The starting design is an antibody Fv that has no well-defined predicted position on its target, the ribonuclease P protein component of an unclassified Salinibacterium. All structures and changes in binding described here come from computation, with nothing measured in the laboratory.

The target sequence, which may be a single domain of the protein, is: MRRGRRFTAPHCVVHIVNNERSQSVRFGFIVSKAVGNAVVRNRVRRRLRAAAAQLLPHVQSNVDIVVRALAGSEQAACTTLQAEIAEGIDRIVVKV

The starting design is: VH: QVQLVQSEAEVKKPGSSVKVSCKASGGLSFLFAHSWVRQAPGQGLEWMGGIRPVSGRTNYAQKFQGRVTITADKSTSTAYMELSSLRSEDTAVYYCARDNNPFFRRPHNRFAYWGQGTLVTVSS VL: DIQMTQSPSSLSASVGDRVTITCRASQSVSNYLNWYQQKPGKAPKLLIYAASNLQSGVPSRFSGSGSGTDFTLTISSLQPEDFATYYCQQSSSLDFTFGQGTKVEIK

The predicted pose of the binder on its target:
Amino acid sequence: MRRGRRFTAPHCVVHIVNNERSQSVRFGFIVSKAVGNAVVRNRVRRRLRAAAAQLLPHVQSNVDIVVRALAGSEQAACTTLQAEIAEGIDRIVVKV
Amino acid sequence: QVQLVQSEAEVKKPGSSVKVSCKASGGLSFLFAHSWVRQAPGQGLEWMGGIRPVSGRTNYAQKFQGRVTITADKSTSTAYMELSSLRSEDTAVYYCARDNNPFFRRPHNRFAYWGQGTLVTVSS
Amino acid sequence: DIQMTQSPSSLSASVGDRVTITCRASQSVSNYLNWYQQKPGKAPKLLIYAASNLQSGVPSRFSGSGSGTDFTLTISSLQPEDFATYYCQQSSSLDFTFGQGTKVEIK
Repeated sequence: MRRGRRFTAPHCVVHIVNNERSQSVRFGFIVSKAVGNAVVRNRVRRRLRAAAAQLLPHVQSNVDIVVRALAGSEQAACTTLQAEIAEGIDRIVVKV
Repeated sequence: QVQLVQSEAEVKKPGSSVKVSCKASGGLSFLFAHSWVRQAPGQGLEWMGGIRPVSGRTNYAQKFQGRVTITADKSTSTAYMELSSLRSEDTAVYYCARDNNPFFRRPHNRFAYWGQGTLVTVSS
Repeated sequence: DIQMTQSPSSLSASVGDRVTITCRASQSVSNYLNWYQQKPGKAPKLLIYAASNLQSGVPSRFSGSGSGTDFTLTISSLQPEDFATYYCQQSSSLDFTFGQGTKVEIK
């Protein structure tokens, strides 16, 4: 099993791992209590999901992408989070 | 659909610089690589370089290394190409073109979308 | 650099003719080969990508074939709007390179 690559952005950390069992791309989101209360965490999680949904068609198959929100991410616009996730994916070379 | 609109034609003196802009419309255009291709009068097509706007990564053709700078502004969906130390042989139409491959893959550099071209004339 | 050599440099043909243009790479480009059409004063238009895939909106009379070093663009029945210059382009390795072009003229 290959260990994933990671990219640390101002508001999130992006991990990308090849997934031998899947022919599709999967996004996972981690938003801990360090980000805020339940209302804040749910808002951040929704923004991350929305950002990732637009990227999904442009990511190669056979990868799992995990996005972990950092403290301060509650202040970031969806477009900011999307750009950071996209940069993480772009910097990590995924074999075809 | 995606449209690429370039800045207007320019007349420049030898030794100066030119900066050509390329504004992309259509959602998520900033996810794709943008390239610059030029064509001197009566000549063929010549790839100059490209940028991946999300990361700011650039590749420059060896011929232009040191003279060309390609940048992008994600907030305005605009790419820029600056060519310095202009000479008369730099007189050409400069095109921006957008790759249609996913941004994280090796660029296929199949140019599905092209700007209208910007004529740069270098003369004294 | 991978040099791309087109043949012929120009040709004259009549409407209805079958036209074949070849492109040779100085080393293998696998199937990373694209074809473009360009009319005077206009930007190039993508016709074929990955050697043989027809771009959306391109008429089916255009086809591409080949892999490795030898590639062919075929126009099965030339139409009046097909008089143009055609370019191949490799995207296998940097620096990406174009062939010198093939001008298709009215006979």

The prefixes H: and L: mark the binder's heavy and light chains, and residues without a prefix belong to the target. Numbering runs sequentially along each chain and follows no antibody scheme. Each mutant is made from, and compared with, the best design so far, called the working design.

The first mutant, H:R52N in CDR-H2, is predicted to bind more loosely than the working design. A long, positively charged side chain gives way to a short, neutral amide, but neither version is placed reliably enough to tie the loss to a contact.

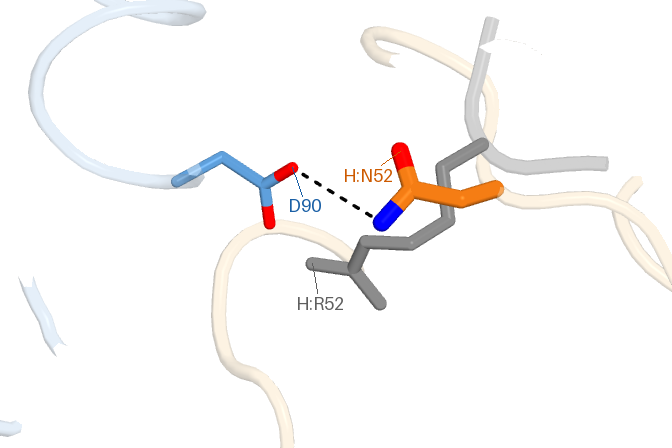
The H:R52N edit near Asp90, with the old side chain in gray, the new one in orange and the target in blue. The close-ups each come from a single predicted structure, whose polar contacts are dashed; the text follows the consensus of the predictions, so the two can differ.

In CDR-H3, H:F103N is expected to make the design bind worse. The edit trades an aromatic ring for a small polar group. Losing hydrophobic surface may matter, although the docking is uncertain both before and after.

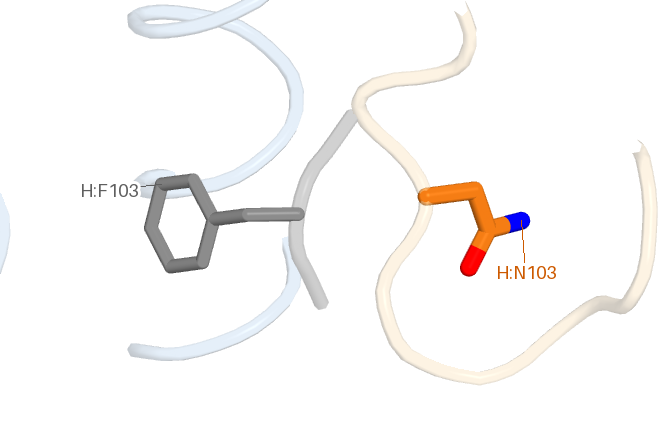
The H:F103N edit, with the old binder laid onto the new pose and no target residue near enough to draw.

The H:R52Y mutant is modelled as binding less tightly than the working design. Tyrosine retains bulk but, like asparagine, lacks the charge. This hints that size alone is insufficient here, though no dependable contacts support the idea.

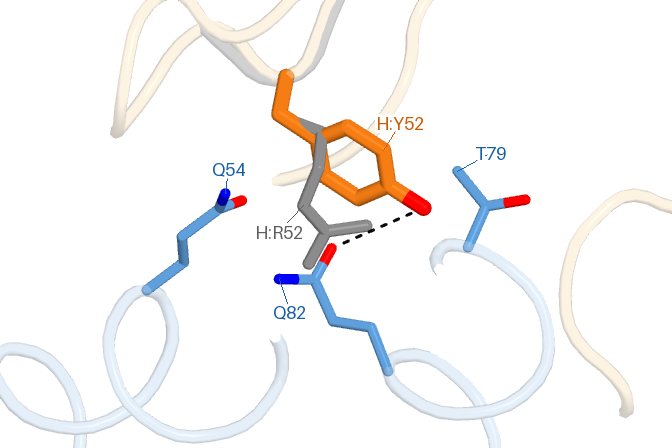
The H:R52Y edit with Gln54, Thr79 and Gln82, the old binder superposed on the new pose.

For H:S55V, in CDR-H2, the predicted affinity declines. A small hydroxyl-bearing side chain becomes a branched, nonpolar one that cannot form hydrogen bonds. The binding mode remains unresolved, and so does the cause.

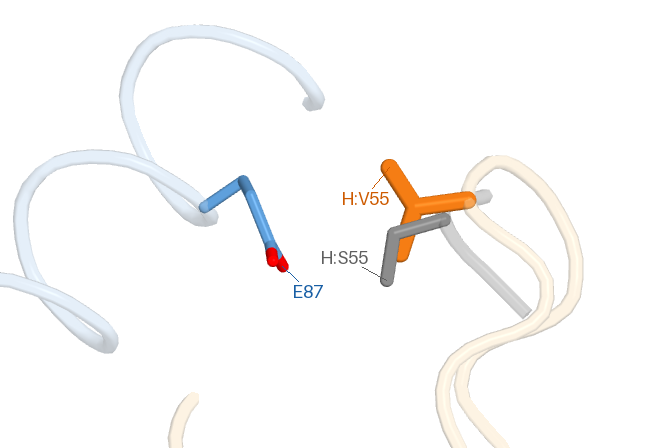
The H:S55V edit with Glu87, the old binder laid onto the new pose.

With H:R57Q in place, computed binding falls. Glutamine keeps this part of CDR-H2 polar but removes a positive charge. Neither structure is certain enough to show a partner for that charge.

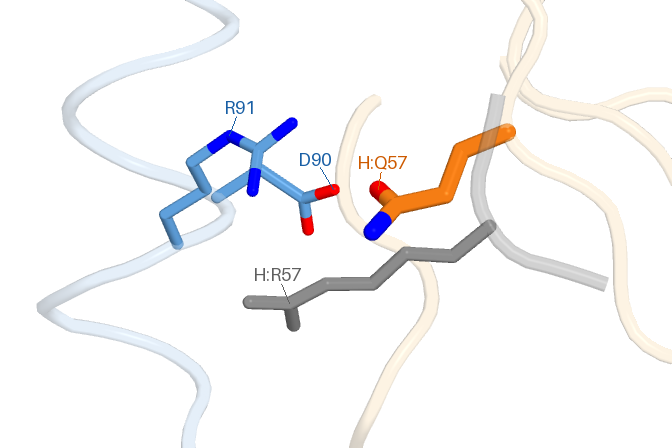
The H:R57Q edit with Asp90 and Arg91.

The CDR-H3 mutant H:P102F is predicted to be on par with the working design. Exchanging rigid proline for a large aromatic residue leaves the binder without a settled position, and the edit is not kept.

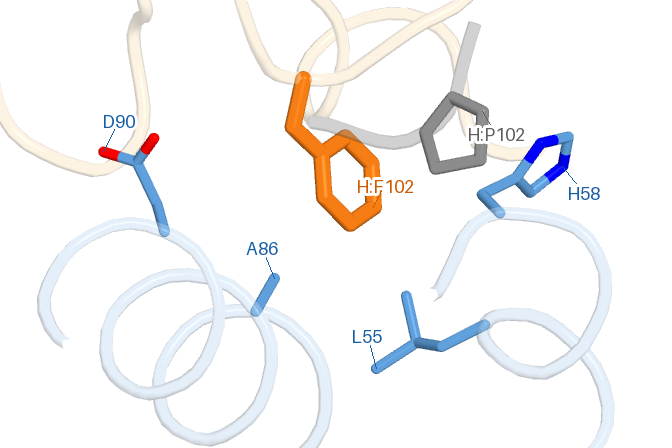
The H:P102F edit with Leu55, His58, Ala86 and Asp90, the old binder superposed on the new pose.

The edit H:S55E is expected to worsen binding. It adds length and negative charge to CDR-H2, with no trustworthy contacts to show which matters. The starting sequence remains the working design.

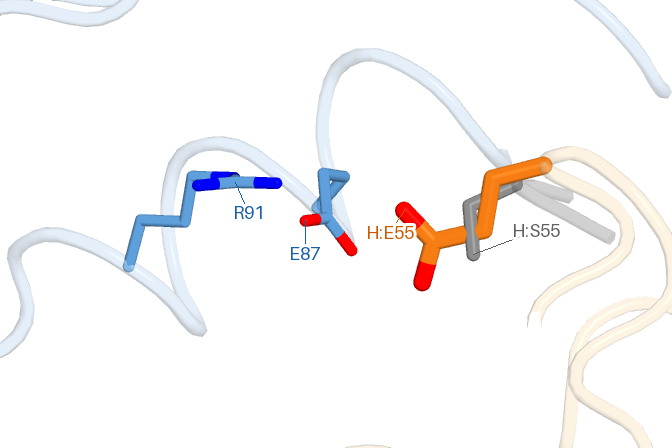
The H:S55E edit with Glu87 and Arg91, the old binder laid onto the new pose.

The H:F104S mutant, in CDR-H3, is predicted to bind far more tightly than the working design. The binder now adopts a defined pose, in which H:Ser104 only grazes Gln60, Val93 and Val94 in the target's loops. Such light contact hardly explains the gain. More plausibly, the phenylalanine obstructs this pose or favors another loop shape. The edit is carried forward.

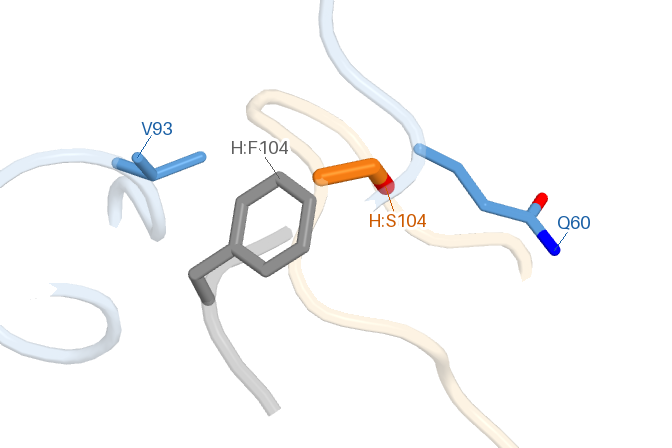
The H:F104S edit with Gln60 and Val93, the old binder superposed on the new pose.

For H:S55Q, the modelled affinity declines sharply. In the working design, H:Ser55 lies against a target helix, hydrogen bonding to Asp90 and meeting Arg91 through packing and a backbone hydrogen bond. With glutamine, the binder can no longer be placed with confidence, which suggests that the longer side chain does not fit this close polar contact. Serine stays.

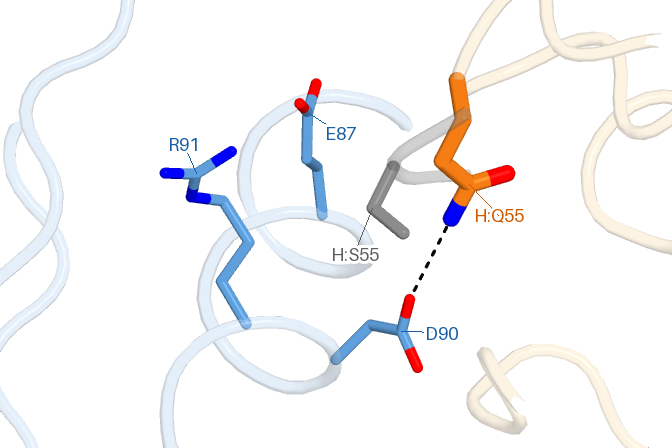
The H:S55Q edit with Glu87, Asp90 and Arg91.

With H:P102G in place, predicted binding rises. Proline rests against His58, whereas glycine only brushes His58, Gln60 and Val94, so its own contacts do not account for the improvement. Glycine's backbone freedom may help neighboring H:Phe103 settle, a freedom that the earlier phenylalanine at H:102 would not supply. The working design now carries H:P102G and H:F104S.

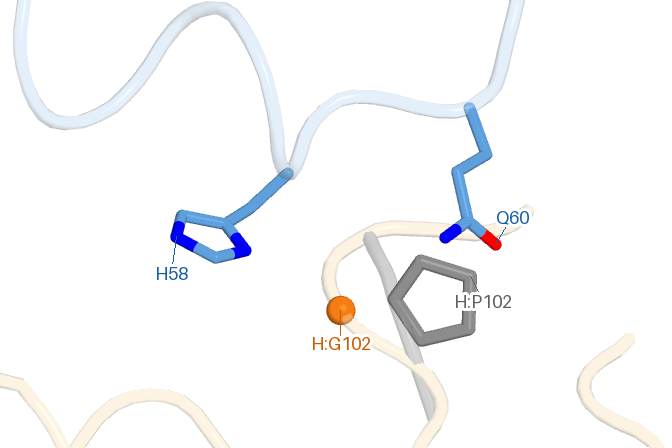
The H:P102G edit with His58 and Gln60.

The H:F103Y mutant is computed to be a looser binder than the working design. H:Phe103 nestles among His58, Val59, Ala86, Ile89, Asp90 and Val94, and its backbone hydrogen bonds to the backbones of His58 and Gln60. Tyrosine preserves those bonds but loses the packing against His58 and Ala86, while H:Ser55 stops packing against Asp90. The added hydroxyl seems poorly accommodated in this largely nonpolar site, and the edit is dropped.

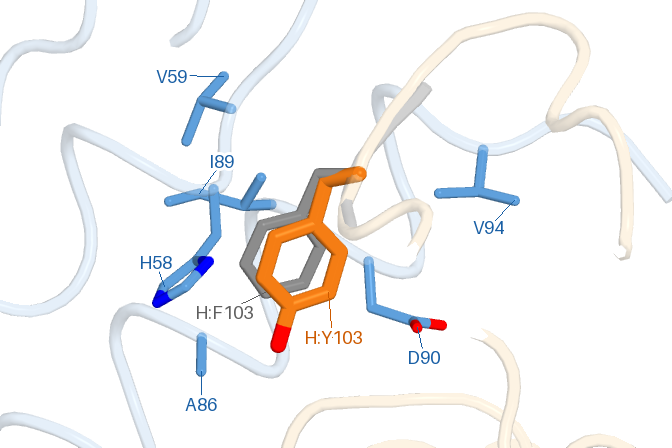
The H:F103Y edit with His58, Val59, Ala86, Ile89, Asp90 and Val94.

At the same position, H:F103E is predicted to make binding far worse. The ring's extensive packing is gone, and no reliable pose remains. Burying a carboxylate beside Val59, Ile89 and Val94 would probably be costly, a reading consistent with asparagine and tyrosine, which are also more polar than phenylalanine. H:Phe103 is retained.

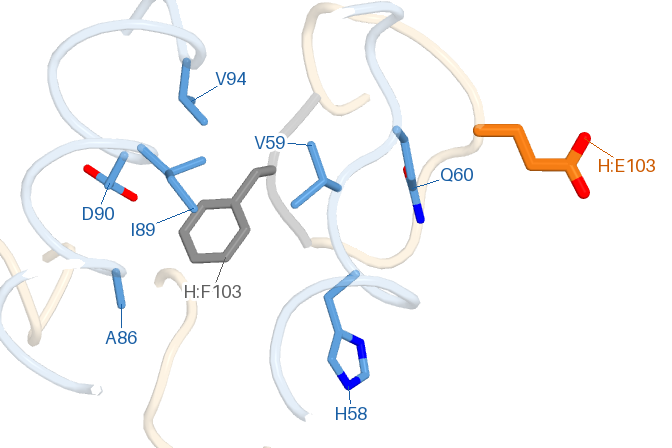
The H:F103E mutant laid onto the earlier design's pose, with His58, Val59, Gln60, Ala86, Ile89, Asp90 and Val94.

The H:S55R mutant is expected to bind less tightly than the working design. Arginine still lies against Asp90 and Arg91 and replaces serine's hydrogen bonds with a salt bridge to Asp90, but it brings positive charge close to Arg91. Meanwhile H:Arg57 loses its salt bridge to Asp90 and its hydrogen bond to that residue's backbone, and H:Arg52 no longer packs there. New contacts from H:Phe30 to Ala83 and Ala86, and from H:Arg105 to Val93, apparently fail to compensate. The added salt bridge seems to come at the expense of an existing network, and the edit is set aside.

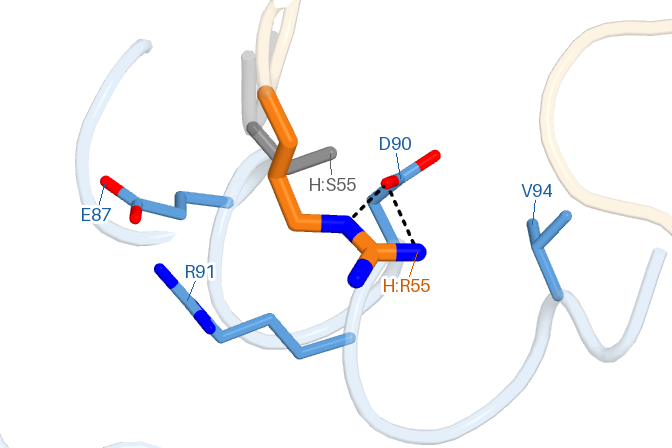
The H:S55R edit with Glu87, Asp90, Arg91 and Val94.

For H:R52Y, now made alongside both retained CDR-H3 edits, the predicted affinity drops steeply. Tyrosine touches Asp90 and Val94 as arginine does, but cannot form the salt bridge to Asp90. In CDR-H1, H:Leu31 also leaves Leu55 and His58 for Gln82. Together with the earlier neutral replacements, this points to a need for the positive charge, and arginine stays.

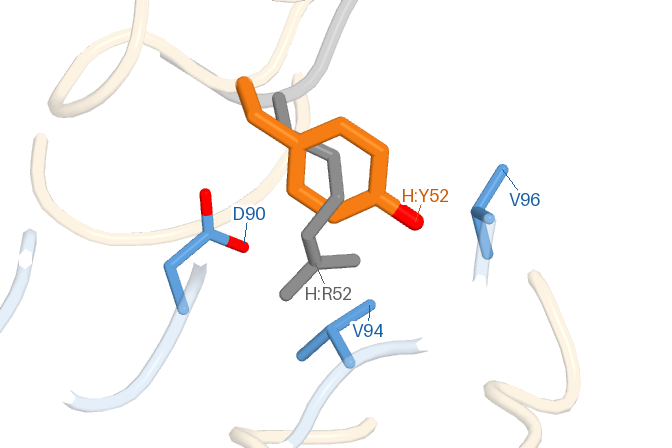
The H:R52Y edit with Asp90, Val94 and Val96.

With H:S55N in place, modelled binding falls a long way. Asparagine keeps a hydrogen bond to Asp90 and contact with Arg91, but gives up the packing against Asp90 and the backbone hydrogen bond to Arg91. H:Arg57 loses its bond to the Asp90 backbone, and H:Leu31 lifts away from Leu55 and His58. Every replacement tried here is larger than serine, so limited space is a plausible common cause. The edit is not kept.

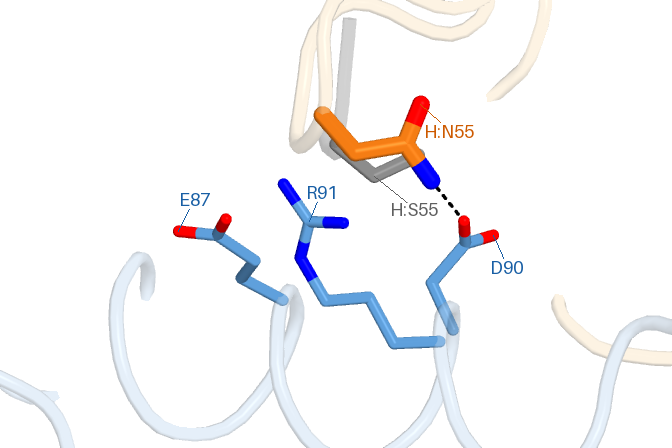
The H:S55N edit with Glu87, Asp90 and Arg91.

The best design overall combines H:P102G and H:F104S. It has a confidently modelled interface and is predicted to bind far better than the starting design.

Its sequence is: VH: QVQLVQSEAEVKKPGSSVKVSCKASGGLSFLFAHSWVRQAPGQGLEWMGGIRPVSGRTNYAQKFQGRVTITADKSTSTAYMELSSLRSEDTAVYYCARDNNGFSRRPHNRFAYWGQGTLVTVSS VL: DIQMTQSPSSLSASVGDRVTITCRASQSVSNYLNWYQQKPGKAPKLLIYAASNLQSGVPSRFSGSGSGTDFTLTISSLQPEDFATYYCQQSSSLDFTFGQGTKVEIK

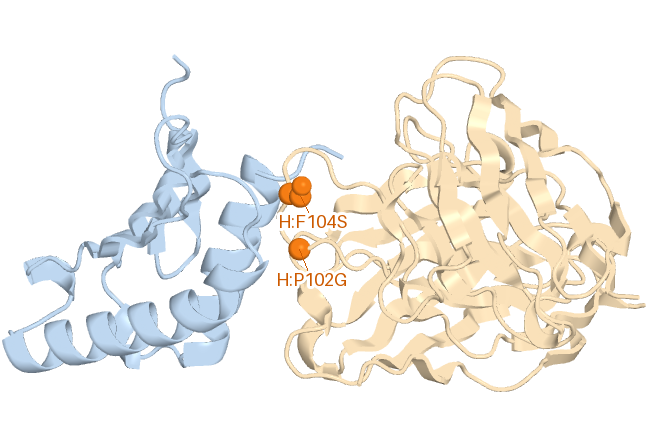
The whole final complex, with the target in pale blue, the binder in pale orange and the side chains changed by H:P102G and H:F104S as orange spheres.

On this target, the predictions favor a heavy-chain interface that pairs a hydrophobic anchor with a polar network around Asp90. The anchor is phenylalanine at H:103, set against Val59, Ala86, Ile89 and Val94 and held by backbone bonds to His58 and Gln60. The network calls for arginines at H:52 and H:57, each forming a salt bridge to Asp90, and a small, hydrogen-bonding serine at H:55. Around this core, H:Leu28, H:Leu31, H:Val54 and H:Pro107 supply nonpolar packing, and H:Arg105 bonds to Asn18 and the Lys95 backbone, although no edit tests these positions.

Beside the anchor, the predictions prefer small residues that make little contact themselves, glycine at H:102 and serine at H:104. They disfavor a bulky ring at H:104, added polarity or charge at H:103, neutral replacements at H:52 or H:57, and larger side chains at H:55, even one that offers a new salt bridge.